Designing a minibinder against a bacterial tail assembly chaperone

Target, a bacterial tail assembly chaperone: MTGPVYLTIGGKERKLRYDINAAADMEELMGGKSLLYVLSNPMAAGFSAIRILLWGGLKQAEKGLTLQRVGLMMQEYMESGGSVESLAAKIGDAVRKSKIMGEETTEETVESGDLGNGQ

Starting minibinder: VSDEELEENLKAAKFILKVAKAAVKNYFPKYPTLLDIEFEFADKFFRQLYRQLRASRHSREARRLMREFRRVYREFRRLYRRFRRLYRRLRRR

The structures and outcomes described here all came from computational prediction, and none was measured.

The first candidate carried V19L and F69Q. Val19, in the binder's first helix, packed against target Asn41, while Phe69, in the third helix, had no steady target contact. The candidate scored below the starting design and could not be placed on the target with confidence. Leucine may have crowded Asn41, or the loss of phenylalanine may have loosened the binder's own fold. The starting sequence remained the working design.

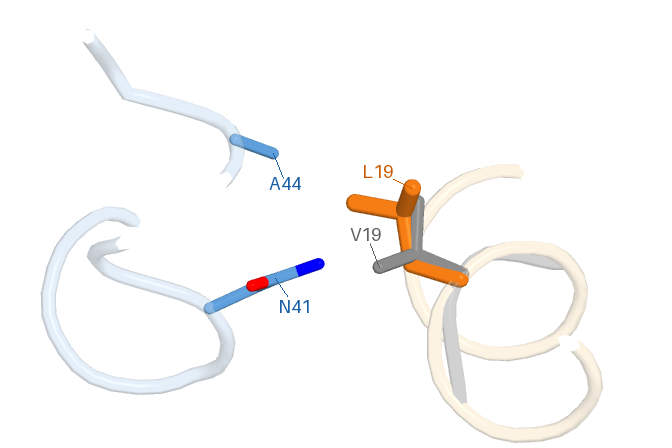
V19L laid onto the earlier pose near target Asn41 and Ala44, with the old side chain gray, the new one orange and target residues blue. Throughout, dashed lines are the polar contacts of just the one model drawn; the text follows the consensus of the predictions, so the two can differ.

The next substitution, Y73E, replaced a third-helix tyrosine that lay against target Val110. It scored below the working design, with no reliable bound arrangement. Glutamate was probably a poor replacement for a ring covering a hydrophobic side chain, especially in an acidic stretch of the target.

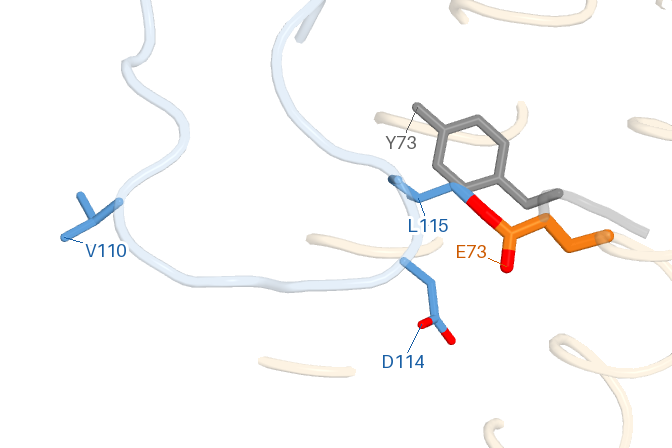
Y73E beside target Val110, Asp114 and Leu115.

F45P altered the binder's second helix, where Phe45 packed against target Leu36 and Tyr37. This candidate scored below the working design, and its position on the target was uncertain. Proline lacks the backbone hydrogen bond donor that a helix needs, so the substitution probably distorted the helix as well as removing the ring.

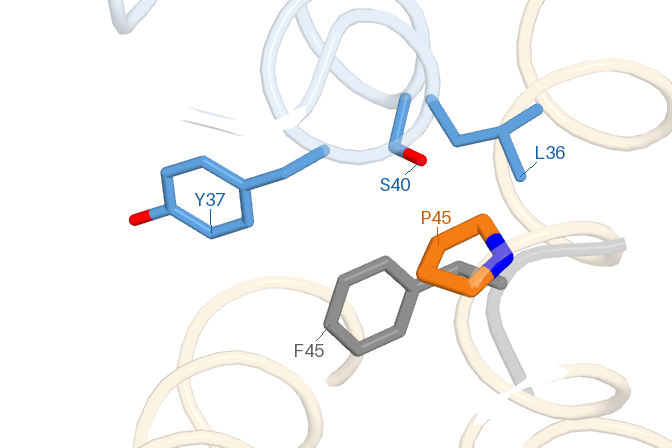
F45P laid onto the earlier pose, with target Leu36, Tyr37 and Ser40.

Y31H and E38M were tried together. Binder Tyr31, in a loop, rested on target Glu85, and second-helix Glu38 lay against target Ser40, Asn41 and Pro42. The pair scored below the working design and gave no dependable model of the complex. Histidine offers less packing surface than tyrosine, and methionine is a poor hydrogen-bonding partner for serine and asparagine. Either change could have been responsible.

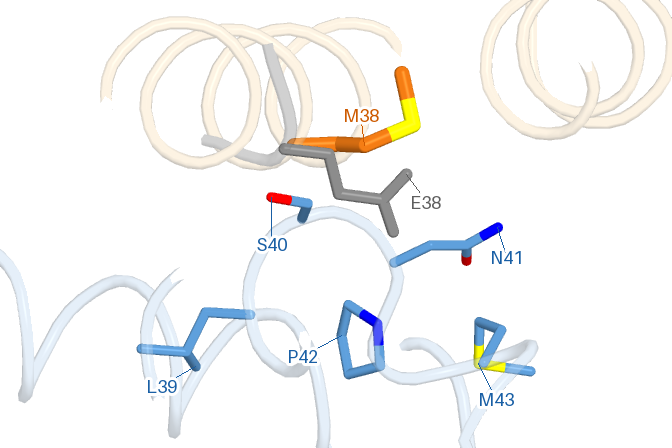
E38M laid onto the earlier pose, with target residues Leu39 to Met43.

Another candidate combined K44R and F45Y in the second helix. Lys44 and Phe45 both touched target Leu36, and Phe45 also met target Tyr37. Conservative as these substitutions were, the candidate scored below the working design and had no trustworthy placement. The patch around Leu36 may have had little room for arginine's broader tip or an added hydroxyl, although the effects could not be separated.

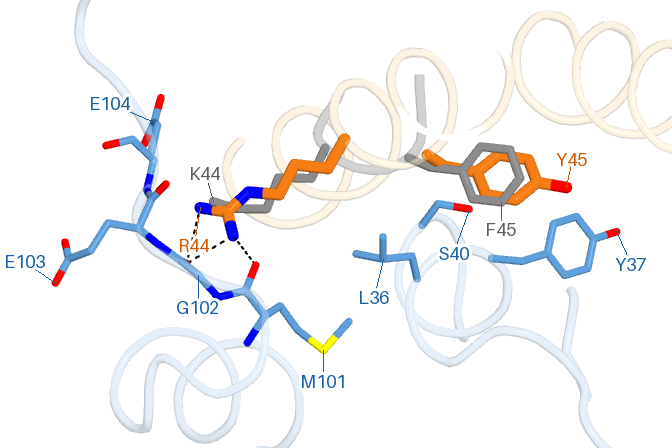
K44R and F45Y with target Leu36, Tyr37, Ser40 and Met101 to Glu104.

I37D changed a second-helix isoleucine that packed on target Gly92 and Asp93. The result scored below the working design, and the prediction did not settle on a clear complex. Aspartate probably gave up nonpolar packing while bringing a negative charge close to Asp93.

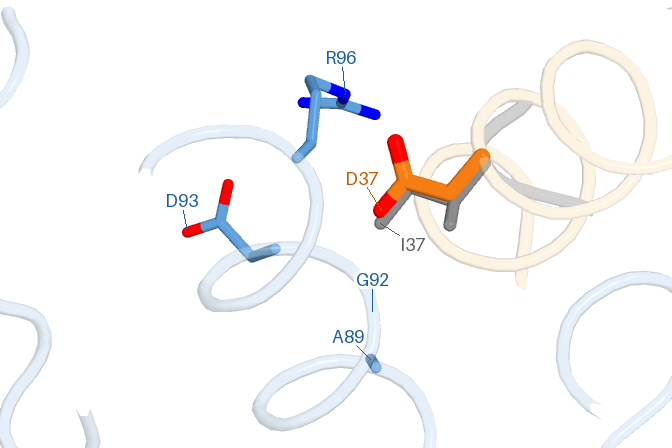
I37D laid onto the earlier pose, with target Ala89, Gly92, Asp93 and Arg96.

F41V came next. Binder Phe41, also in the second helix, sat among target Leu36, Leu39, Val95 and Arg96. With valine there, the candidate scored below the working design and could not be positioned reliably. Valine is hydrophobic too, but it was probably too short to fill this largely nonpolar site.

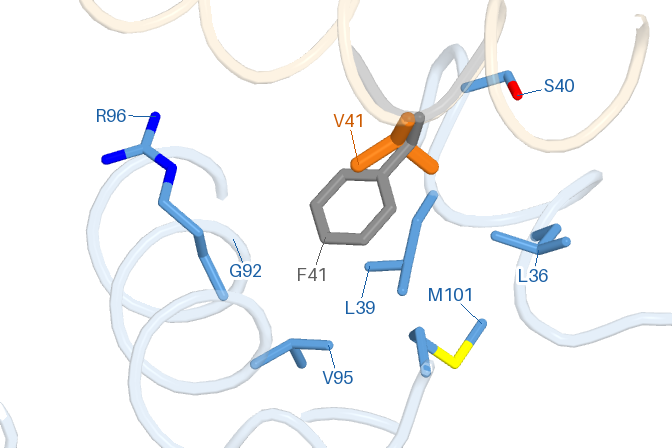
F41V laid onto the earlier pose, with target residues including Leu36, Leu39, Val95 and Arg96.

F15I and Y50L each exchanged a ring for an aliphatic side chain. First-helix Phe15 packed on target Tyr37 and Ala44, and second-helix Tyr50 on target Val110. Together they scored below the working design, leaving the bound arrangement in doubt. Altered packing at either site was a possible cause.

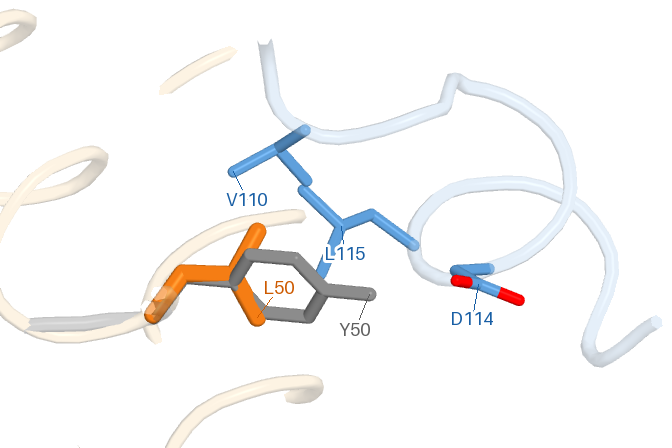
Y50L laid onto the earlier pose, with target Val110, Asp114 and Leu115.

Y50F removed only the hydroxyl from the binder ring that touched target Val110. It too scored below the working design and yielded no convincing complex. Keeping the ring was apparently not enough, but the known contacts did not explain why the hydroxyl should matter.

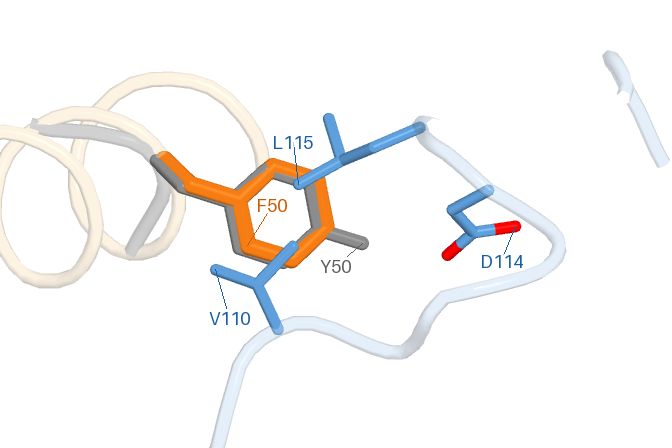
Y50F laid onto the earlier pose, with target Val110, Asp114 and Leu115.

V19N and E38Q put amides at neighboring parts of the interface, where binder Val19 touched target Asn41 and binder Glu38 lay along target Ser40, Asn41 and Pro42. This candidate scored above the working design and replaced it. Asn19 still packed on Asn41, while Gln38 packed on Ser40 and Pro42 and formed a hydrogen bond to the backbone of Ser40. The binder shifted, bringing its Tyr31 against target Met43 and its Thr33 into hydrogen bonds with target Glu85, at the cost of some second-helix packing.

Glutamine can donate a hydrogen bond to a backbone carbonyl, which charged glutamate and methionine cannot. Small, neutral polar groups plausibly suited this part of the target better than the leucine and methionine tried earlier, though the gain belonged to the pair.

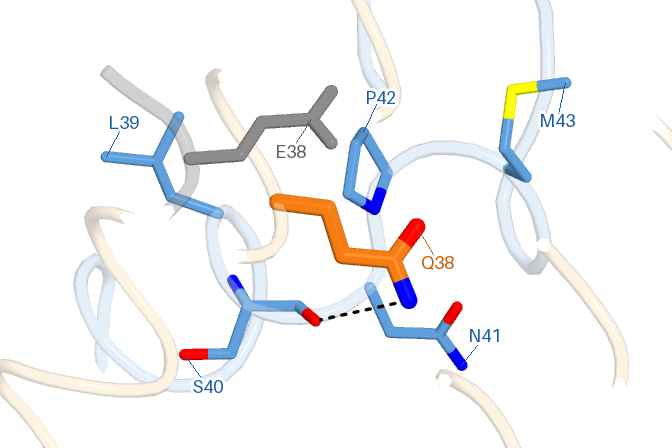
E38Q with target residues Leu39 to Met43.

R70N replaced a third-helix arginine that only grazed target Asp114 and Leu115. The candidate scored about level with the working design and was not carried forward. Asn70 packed on Leu115, but exchanging one peripheral contact for another seemed to matter little.

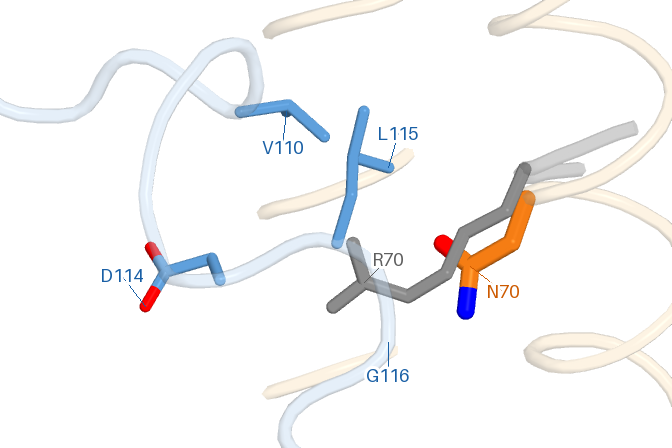
R70N with target Val110, Asp114, Leu115 and Gly116.

F15E and E40D followed. Binder Phe15 now only brushed target Tyr37 and Asn41. Second-helix Glu40 packed on target Arg96 and formed a salt bridge with it, but also lay near the like charge of target Glu104. The pair scored above the working design, and both substitutions were kept.

Glu15 made only slight contact with Tyr37, and Asp40 held the salt bridge without the close approach to Glu104. Binder Asp36 also paired with Arg96, and binder Leu34 and Ile37 gained packing on target Glu85 and Ala89, respectively. The recent contacts of Tyr31 with Met43 and Thr33 with Glu85 disappeared. The shorter acid may have reduced repulsion, and the ring at position 15 was apparently dispensable in this setting, but neither substitution was tested alone.

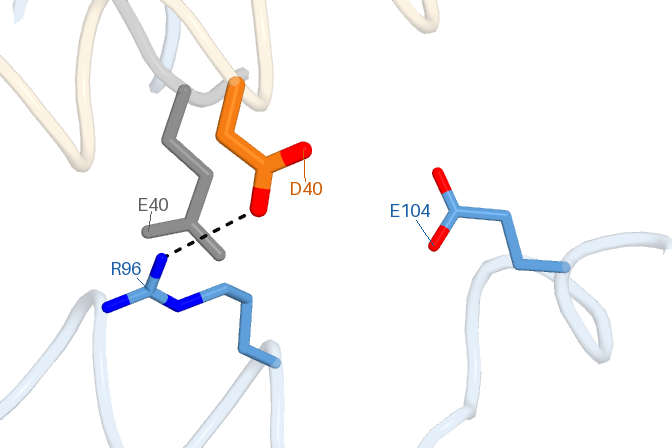
E40D with target Arg96 and Glu104.

L34R and I37W introduced larger side chains into the second helix. Leu34 packed among target Pro42, Met43, Glu85, Ala88 and Ala89, and Ile37 against target Ala89 and Gly92. This combination scored below the working design. Trp37 spread across target Pro42, Ala88, Ala89, Gly92 and Arg96, but Arg34 made only glancing contacts. The binder moved, gaining contacts with target Met101 and Thr105, while its Tyr27 lost target Met43 and its Gln38 lost target Asn41 and Pro42. A charge in leucine's mostly nonpolar site, the bulk of tryptophan, or both may have displaced it.

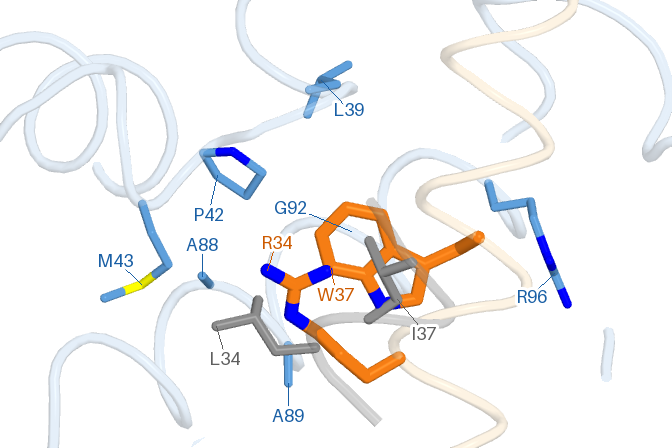
L34R and I37W with target residues including Pro42, Met43, Ala88, Ala89, Gly92 and Arg96.

R77K exchanged one positive residue for another in the third helix, where Arg77 had no steady target contact. It scored below the working design. Lys77 had no steady contact either, and binder Glu15 gained a hydrogen bond to target Tyr37, so the contacts did not account for the decline.

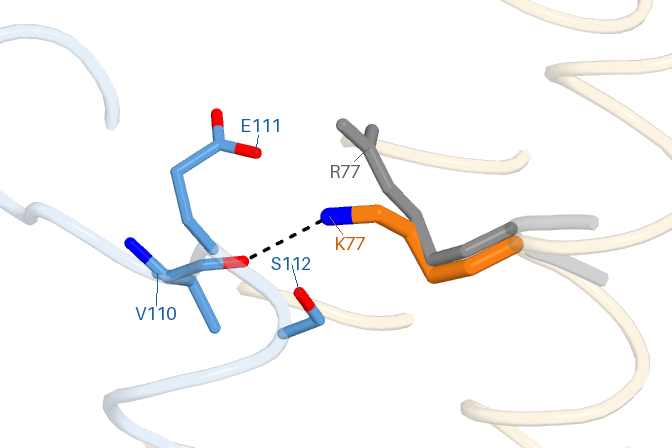
R77K with target Val110, Glu111 and Ser112.

I37V trimmed a carbon from the binder isoleucine resting on target Ala89 and Gly92. The candidate scored below the working design. Val37 only skimmed target Ala88 and Gly92, and the binder shifted. Its Asn19 and Thr33 gained hydrogen bonds, but its Leu34 left target Glu85 and its Asp36 lost the salt bridge to target Arg96. Taken with the aspartate and tryptophan candidates, this suggested that isoleucine had a suitable reach and nonpolar character for a surface lined by small residues.

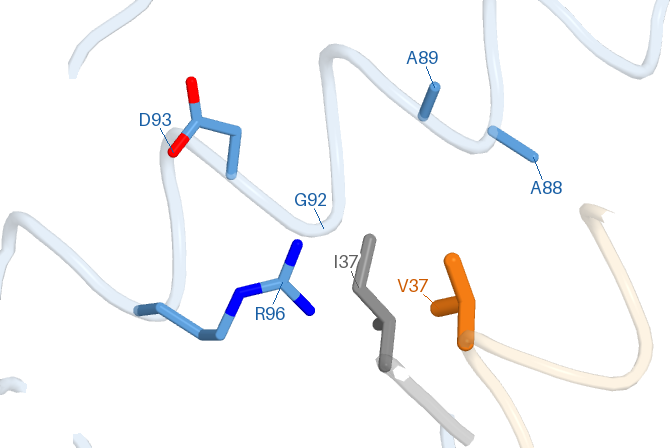
I37V with target Ala88, Ala89, Gly92, Asp93 and Arg96.

F41A was paired with Y50L. Binder Phe41 packed against target Leu36, Leu39, Gly92, Val95 and Arg96, whereas binder Tyr50 by now had no steady target contact. The pair scored far below the working design. Ala41 reached only Leu39, and Leu50 lightly touched target Leu115. The binder moved, and its Tyr31, Leu34 and Ile37 lost packing on target Glu85 or Ala89. Emptying the phenylalanine site was a likely cause, in keeping with F41V, although Y50L may have contributed.

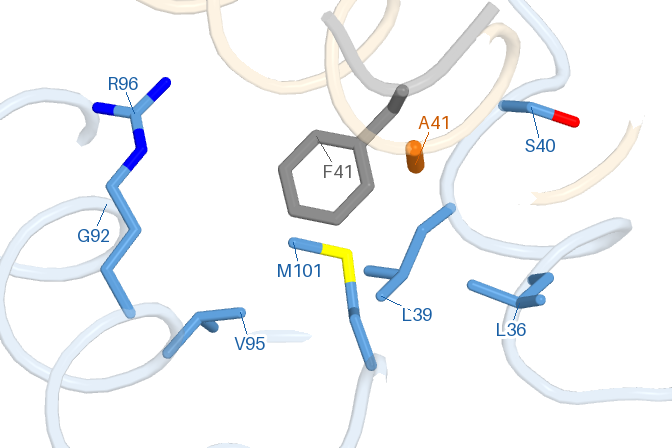
F41A with target residues including Leu36, Leu39, Gly92, Val95 and Arg96.

Y27R replaced a first-helix tyrosine that packed on target Met43. It scored above the working design and was adopted. Arg27 kept the Met43 contact and added a salt bridge to target Glu85. Arginine probably suited this spot because its long stem could lie against methionine while its charged tip reached the acid. The binder also shifted: its Ile37 met target Arg96 and its Asp40 formed hydrogen bonds with target Thr105, while its Leu34 lost target Pro42 and its Gln38 lost target Asn41.

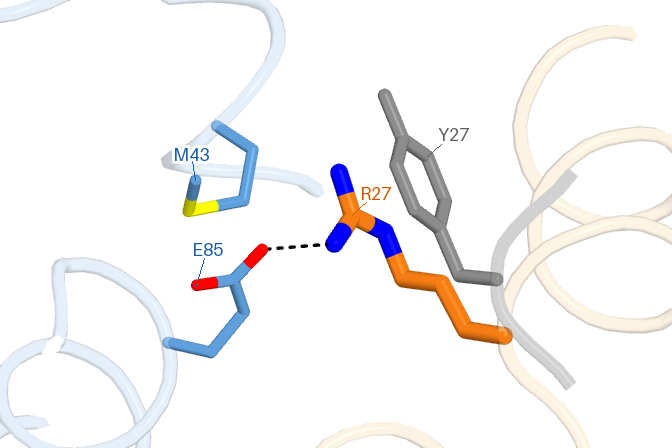
Y27R with target Met43 and Glu85.

That candidate was the best overall. Carrying F15E, V19N, Y27R, E38Q and E40D, it scored far above the starting design, and its interface was predicted with confidence.

Final minibinder: VSDEELEENLKAAKEILKNAKAAVKNRFPKYPTLLDIQFDFADKFFRQLYRQLRASRHSREARRLMREFRRVYREFRRLYRRFRRLYRRLRRR

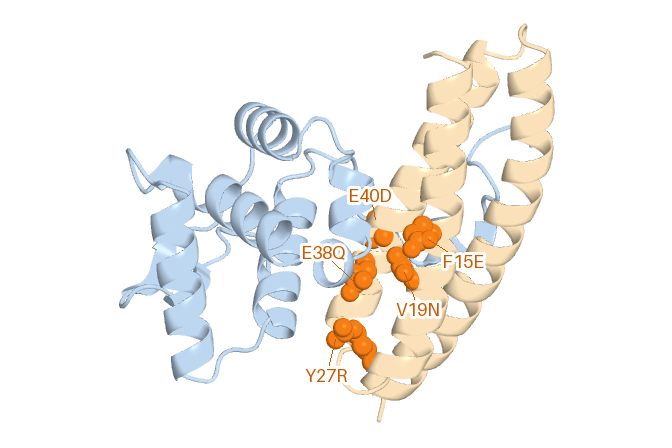
The whole final complex, with the target pale blue, the binder pale orange and the side chains that differ from the start as orange spheres.

For this target, the predictions favored a hydrophobic center supplied by the binder's second helix. Phe41 filled the site formed by target Leu36, Leu39, Val95 and Met101, Phe45 covered target Leu36 and Tyr37, and the medium-sized Leu34 and Ile37 lay along the target helix from Glu85 to Arg96. From the first helix, Ala12 and Ile16 added packing on target Tyr37.

Around that center, the predictions favored matched polar groups: neutral amides at binder positions 19 and 38 for target Asn41 and Ser40, arginine at 27 for target Met43 and Glu85, and short acids at 36 and 40 for target Arg96, although Asp40 ended up near target Glu104. Of the retained substitutions, only Y27R was tested alone. Binder Lys44 reached target Leu36 and the stretch from Met101 to Thr105. The target segment from Glu107 to Leu115 was met by binder Tyr50, Tyr73, Tyr80 and several arginines, with Arg77 forming hydrogen bonds to its backbone and Arg84 and Arg88 pairing with Glu107.

The predictions disfavored shrinking binder Phe41 or Ile37, placing proline at 45 or an acid at 37 or 73, and replacing Tyr50 or Arg77 even with a close relative. Paired results also argued, less directly, against arginine at 34 with tryptophan at 37, arginine at 44 with tyrosine at 45, and larger nonpolar side chains at the amide positions 19 and 38.